# Mutating a minibinder against a YbaK domain protein

The target is a YbaK/aminoacyl-tRNA synthetase-associated domain-containing protein from Euryarchaeota.

Target sequence: MKNLKERVKNYDTEFIEFKEKVRTVKQAEELLGISSREIIKSLVMIGDEPILCIIPGNKSIDFKKLRKFCENIRLATEEEVLNMTGYKVGGVPPILDIKVLIDKRVMNKEYVYGGGGNEHALLKIKPQDIVKINRNIEIVNIAK

Starting binder: DEEIERDEKMAQILSEIIDILQKMAEEVGEDSPEGIILRTAIAILRSIQDAIMFRLEKMYGQIQ

Modelled complex:
């Protein structure tokens, strides 16, 4: 959380905090009154190395496409996510110190809303700033 | 949640099995009769794993 706020402090970002839990796309839609198209999912994968996949909230991972990047890849477990990232499932931000694959459809939005570091926070951020802030990121086609 | 934990374990076990079968296919020759059978088994297991991971993604639901 502290490192996340420091990493985004000089960018056009906003942390939005809620009394209620905001772990799911549906919860974010309801609390913000926005479309799932403006929400992003940050999905941690296990392959040869950990990989963060960022896709639009109204889409799913296409594992056939994802295997072009690593043949034997799966979703990380909740325990693995916490151990590798320091964030619990439901709070993983779109900015991590692991390899990141961001779906090209995310780039079509002015702002997106993703995990804000815990299950009571969202991060509003420009897609291009996600790309600038992450040290190891590639824009790809991995959603369906 | 017990349903999530079960699916997570199943996806992990499938990855381990797929890894073993892939190594076996490489050892016997991927285009050999045995290798073709192994690659077919891998494809089936990947399809099962994909269904489990799709369900996990929906159950996580989520921004993550």
């Amino acid at each position: 959380m502290k490192n996340l706020k420091e990493r985004v402090k000089n960018y056009d970002t906003e942390f939005i905090e809620f009394k209620e839990k905001v772990r799911t796309v549906k919860q974010a839609e309801e609390l913000l009154g926005i479309s799932s198209r403006e929400i992003i999912k940050s999905l941690v994968m296990i392959g040869d190395e950990p990989i963060l996949c960022i896709i639009p909230g109204n889409k799913s991972i296409d594992f056939k496409k994802l295997r072009k990047f690593c043949e034997n890849i799966r979703l990380a477990t909740e325990e693995e996510v916490l151990n590798m990232t320091g964030y619990k499932v439901g709070g993983v931000p779109p900015i991590l110190d692991i390899k990141v694959l961001i779906d090209k459809r995310v780039m079509n939005k002015e702002y997106v809303y993703g995990g804000g570091g815990n299950e009571h926070a969202l991060l509003k951020i420009k897609p291009q700033d996600i790309v600038k802030i992450n040290r190891n990121i590639e824009i790809v086609n991995i959603a369906k | 949640d017990e349903e999530i934990e079960r699916d997570e374990k199943m996806a992990q076990i499938l990855s381990e099995i797929i890894d073993i079968l892939q190594k076996m296919a490489e050892e016997v020759g991927e285009d050999s009769p045995e290798g073709i059978i192994l690659r077919t088994a891998i494809a089936i297991l990947r399809s099962i794993q994909d269904a489990i991971m799709f369900r996990l993604e929906k159950m996580y639901g989520q921004i993550q």

Every statement here about better or worse binding comes from assessing a predicted interface, so both structures and outcomes are computed, not measured.

## Round 1: Tyr60Phe and Gly61Phe

At the end of the binder's second helix, Tyr60 rests against target Glu78 and Val89, while Gly61 shares a backbone hydrogen bond with target Val25. Changing both to phenylalanine is predicted to improve binding, and this becomes the working design.

Those contacts survive, and Phe61 adds packing against target Lys41 and Leu43. Filling space that glycine leaves empty may outweigh losses in the binder's tail, including backbone hydrogen bonds to target Ser42 and Val92.

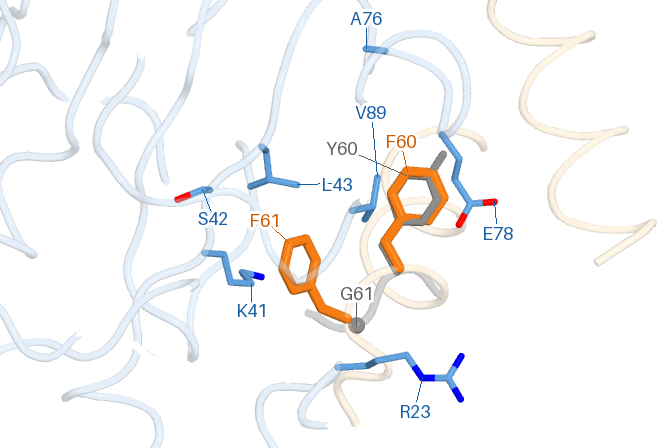
Tyr60Phe and Gly61Phe, with old side chains gray, new ones orange, and target residues including Lys41, Leu43, Glu78 and Val89 blue. Throughout, dashed lines are the polar contacts of just the one model drawn; the text counts only contacts that most of the models share.

## Round 2: Glu57Asp and Ile63Leu

Binder Glu57 forms a salt bridge with target Lys41, lies against Leu43 and Ser60, and hydrogen-bonds to the Ile61 backbone. In the binder's tail, Ile63 touches target Val25 and Lys41. With these mutations, predicted affinity decreases sharply.

Asp57 keeps the polar contacts but loses target Leu43, and Leu63 only grazes target Thr24. Even conservative changes alter reach and shape, so lost packing is a plausible cause. Neither is kept.

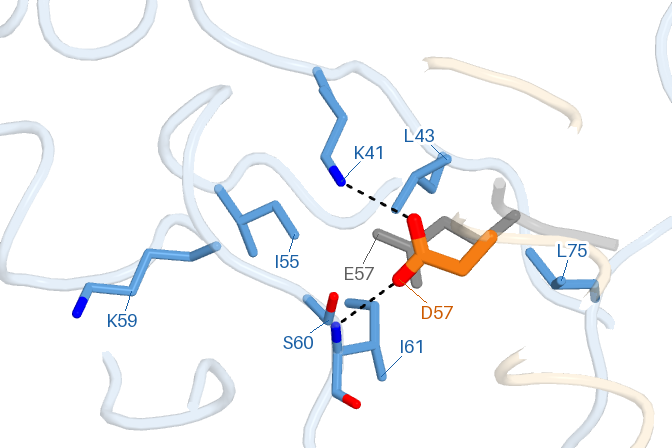
Glu57Asp among target Lys41, Leu43, Ser60 and Ile61.

## Round 3: Glu8Leu and Arg46Lys

Binder Glu8 touches target Thr77 and hydrogen-bonds to the Glu78 backbone; binder Arg46 touches target Arg67 and bonds to the Glu71 backbone. Each sits near a like charge. The pair is predicted to impair binding severely and is dropped.

Leu8 still meets Thr77, and Lys46 gains a salt bridge with target Glu71, but both bonds to the backbone disappear. They may be worth more than the improved charge pairing.

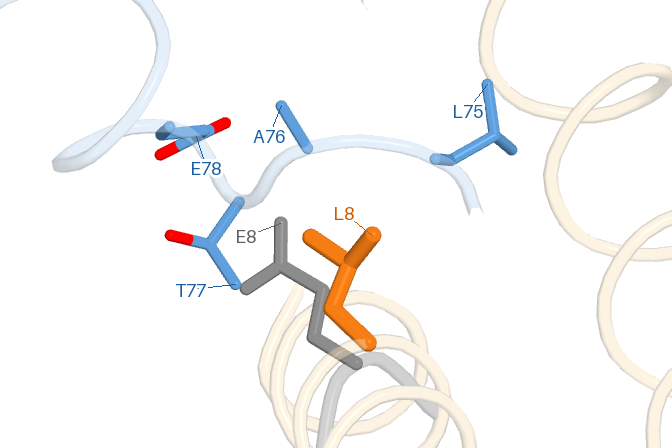
Glu8Leu beside target Thr77 and Glu78.

## Round 4: Glu57Thr and Phe60Asn

These mutations replace binder Glu57, the partner of target Lys41 and Ile61, and binder Phe60, which covers target Glu78 and Val89. The variant is predicted to bind far worse, so the working design stands.

Thr57 contacts target Leu43 and Leu75 without the salt bridge or hydrogen bond, and Asn60 finds no lasting partner. Losing polar anchoring and aromatic packing together probably accounts for the drop.

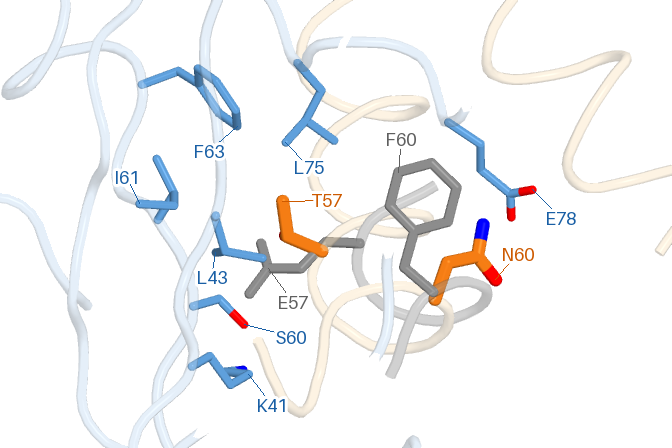
Glu57Thr and Phe60Asn with target Lys41, Leu43, Leu75 and Glu78.

## Round 5: Gln12Asn and Glu57Val

Gln12, on the binder's first helix, lies across target Arg74 and Thr77. It is shortened, while binder Glu57 gives up the carboxylate that engages target Lys41 and Ile61. The predicted effect is strongly negative, and both mutations are discarded.

Asn12 hydrogen-bonds to Arg74 but leaves Thr77. Val57 and its binder neighbours gather against target Leu75, yet this nonpolar contact apparently cannot replace what is lost.

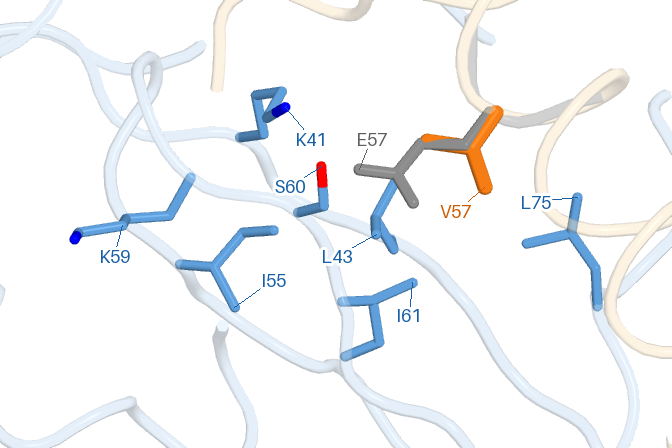
Glu57Val near target Lys41, Leu43, Ile61 and Leu75.

## Round 6: Ile18Met and Ile63Trp

Binder Ile18 hardly reaches target Asn72, whereas binder Ile63 sits against target Val25 and Lys41. Together the mutations are predicted to diminish binding and are set aside.

Met18 remains peripheral and Trp63 makes no stable contact. Binder Ser15 and Asp19 gain hydrogen bonds to Asn72, but binder Arg46 loses its bond to target Glu71. The losses may simply exceed the gains.

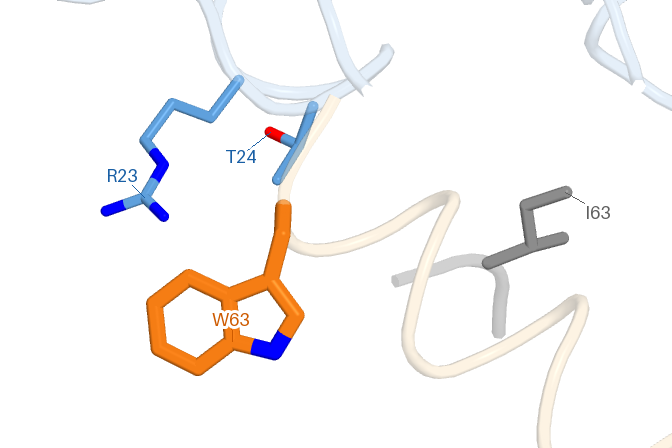
Ile63Trp near target Arg23 and Thr24, with the old binder overlaid on the new pose.

## Round 7: Gln12Glu and Asp50Ala

Binder Gln12 contacts target Arg74 and Thr77, and binder Asp50 touches target Phe63 while forming a salt bridge with Arg67. Predicted affinity decreases greatly, leaving the working design unchanged.

Glu12 gains a salt bridge with Arg74 but also approaches the negative charge of target Glu80. Ala50 loses both of the aspartate's contacts. Repulsion, the missing bridge to Arg67, or both could be responsible.

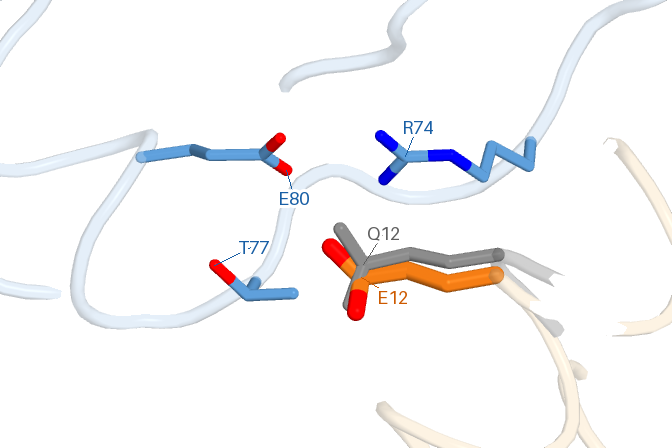
Gln12Glu with target Arg74, Thr77 and Glu80.

## Round 8: Met53Ala and Phe61Val

Two binder side chains shrink: Met53, which lies against target Phe63 and Arg74, and Phe61, which meets target Val25, Lys41 and Leu43. The result is predicted to bind much worse and is not retained.

Ala53 reaches only Phe63. Val61 touches target Thr24 instead of the former partners, losing even the backbone hydrogen bond. This suggests that one or both sites need more bulk.

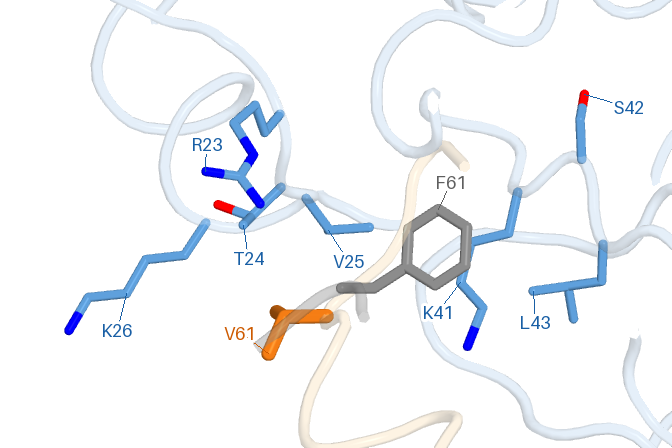
Phe61Val among target Thr24, Val25, Lys41 and Leu43.

## Round 9: Ala11Arg, Gln12Asp and Gln49Met

All three binder positions border target Arg74: Ala11 and Gln49 brush it, while Gln12 rests on it and on target Thr77. The combination is predicted to diminish binding greatly and is rejected.

The variant cannot be placed reliably on the target, so contacts offer no explanation. Repulsion between the new arginine and Arg74 is only a possibility.

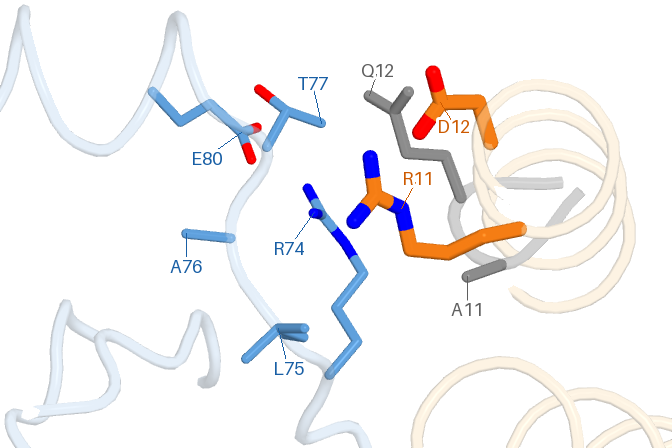
Gln12Asp and Ala11Arg near target Arg74, Thr77 and Glu80.

## Round 10: Phe54Ser and Ile63Trp

Binder Phe54 leans on target Ser60, and binder Ile63 on target Val25 and Lys41. Predicted affinity is about the same after mutation, and the working design stays.

Ser54 just skims target Phe63, while Trp63 this time contacts Val25. Unless the effects cancel, neither original side chain seems essential, which also cautions against blaming tryptophan alone for round 6.

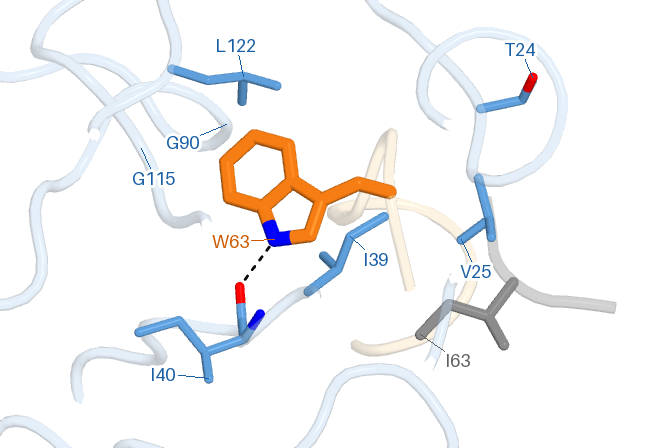
Ile63Trp near target Thr24, Val25 and Ile39, with the old binder overlaid on the new pose.

## Round 11: Glu8Tyr and Gln12Trp

Aromatic rings replace binder Glu8, which bonds to the target Glu78 backbone, and binder Gln12, which spans target Arg74 and Thr77. The predicted effect is large and negative, so neither carries forward.

Tyr8 lies against target Ala76 and Thr77 without that hydrogen bond, and Trp12 retains only Arg74. This patch appears to reward specific polar geometry more than size.

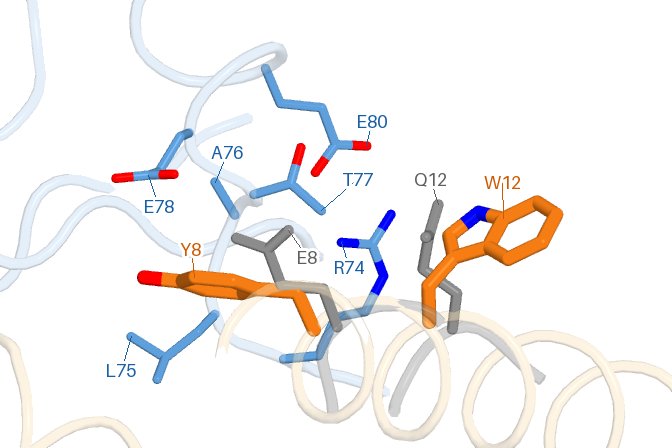
Glu8Tyr and Gln12Trp along target Arg74, Ala76, Thr77 and Glu78.

## Round 12: Ala11Val and Gln22Leu

On the binder's first helix, Ala11 and Gln22 make only glancing contact with target Arg74 and Glu71, respectively. The mutations are predicted to boost binding, and both join the working design.

Val11 and Leu22 now settle against those residues. Binder Ile18 also meets target Asn72, and binder Met53 and Leu56 reach target Leu75. Charged side chains have hydrocarbon stems that nonpolar groups can cover, which may explain the gain.

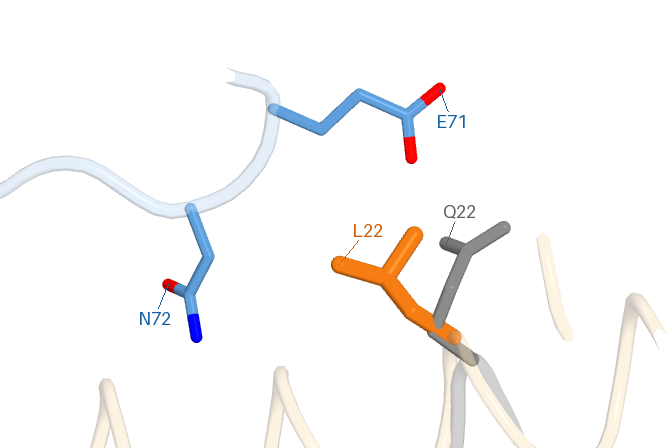
Gln22Leu beside target Glu71 and Asn72.

## Round 13: Ser15Phe, Asp19Glu and Met53Gln

Binder Ser15 hydrogen-bonds through its backbone to target Asn72, which binder Asp19 scarcely reaches. Binder Met53 contacts target Phe63, Arg74 and Leu75. Predicted affinity increases, and the working design takes all three mutations.

Phe15 keeps the backbone bond and spreads over target Asn72, Ile73 and Arg74. The longer Glu19 hydrogen-bonds to Asn72. Gln53 preserves methionine's packing and adds a hydrogen bond to the Leu75 backbone. Each plausibly helps by adding contact without sacrificing any, though their contributions cannot be separated.

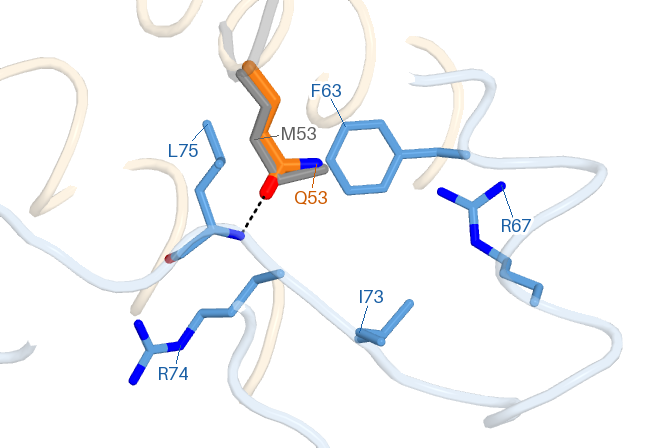
Met53Gln among target Phe63, Arg74 and Leu75.

## Round 14: Arg46Met and Glu57Arg

Binder Arg46 bonds to the target Glu71 backbone, and binder Glu57 pairs with target Lys41. Removing the first charge and reversing the second is predicted to impair binding heavily, and the variant is dropped.

No dependable bound arrangement emerges, so any reason is conjecture. Arg57 would face a positive lysine, and methionine's side chain cannot donate arginine's hydrogen bond.

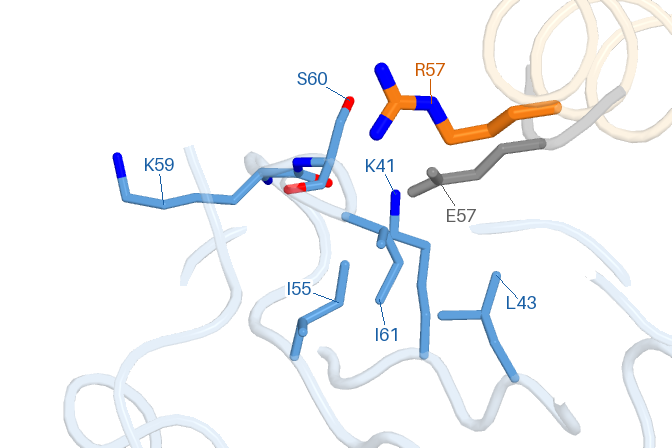
Glu57Arg near target Lys41, Leu43 and Ile61, with the variant overlaid on the earlier design's pose.

## Round 15: Arg39Asn and Phe54Tyr

Binder Arg39 forms a salt bridge with target Glu71, and binder Phe54 touches target Ser60. The predicted effect is roughly neutral, so the mutations are not adopted.

Tyr54 keeps its contact, Asn39 has no consistent partner, and binder Gln62 leaves target Thr24. The lost salt bridge seems to contribute little, unless tyrosine compensates for it.

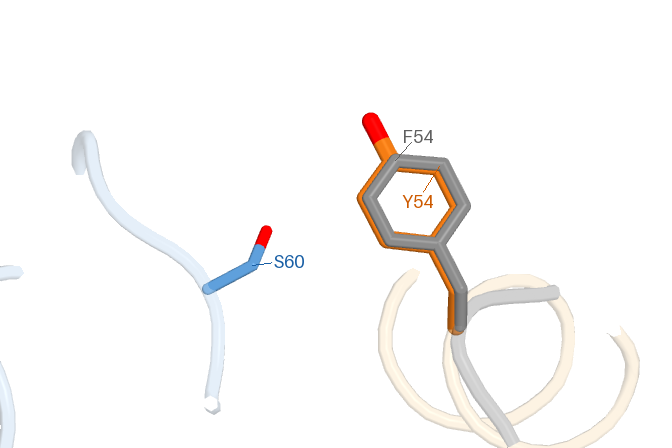
Phe54Tyr beside target Ser60.

## Round 16: Glu19Asp and Glu57Phe

Binder Glu19 hydrogen-bonds to target Asn72, while binder Glu57 holds target Lys41 and the Ile61 backbone. The variant is predicted to bind worse and is not kept.

Asp19 loses its hydrogen bond. Phe57 fits against target Lys41, Leu43, Ile55 and Ser60 but makes no polar bonds, and binder Phe54 and Leu56 lose their packing. The ring probably repays only part of these losses.

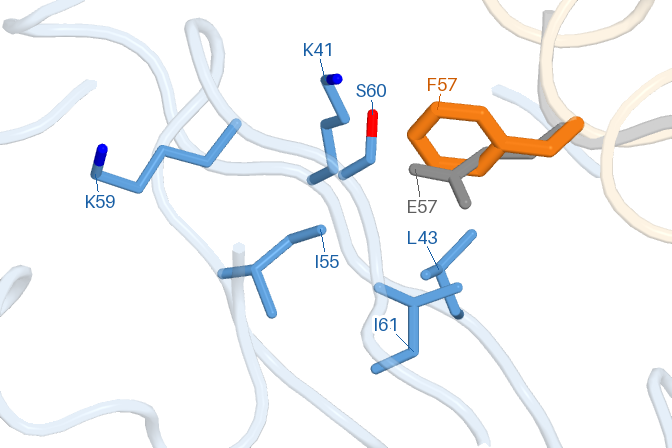
Glu57Phe among target Lys41, Leu43, Ile55 and Ser60.

## The resulting design

The best design overall comes from round 13 and is predicted to bind far better than the start. It carries Ala11Val, Ser15Phe, Asp19Glu, Gln22Leu, Met53Gln, Tyr60Phe and Gly61Phe.

Final binder: DEEIERDEKMVQILFEIIEILLKMAEEVGEDSPEGIILRTAIAILRSIQDAIQFRLEKMFFQIQ

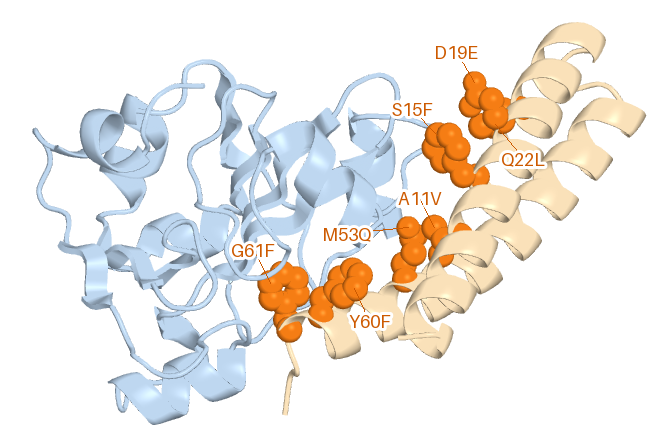
The whole final complex, with the target pale blue, the binder pale orange, and side chains that differ from the start as orange spheres.

## What this target wants from a binder

Because mutations come in groups, preferences at single positions are inferences. Along the binder's first helix, the predictions favor nonpolar Val11, Phe15 and Leu22 covering the target from Glu71 to Arg74, with Glu19 long enough to bond to target Asn72. They also favor retaining binder Glu8 and Gln12 beside target Thr77.

On the second helix, they favor side chains that hydrogen-bond to target backbone: Arg46 to Glu71, Gln53 to Leu75, and Glu57 to Ile61. Binder Asp50 and Glu57 supply negative charges for target Arg67 and Lys41, while the rings of binder Phe60 and Phe61 cover target Val89 and Leu43. Binder positions 39 and 54 look more tolerant, and the evidence at 63 is mixed.

The predictions argue against replacing binder Glu57, even with aspartate, against shrinking side chains that already pack, and against trading bonds to the target backbone for bulk or tidier charge pairing. They favor extending marginal contacts while keeping the established polar anchors.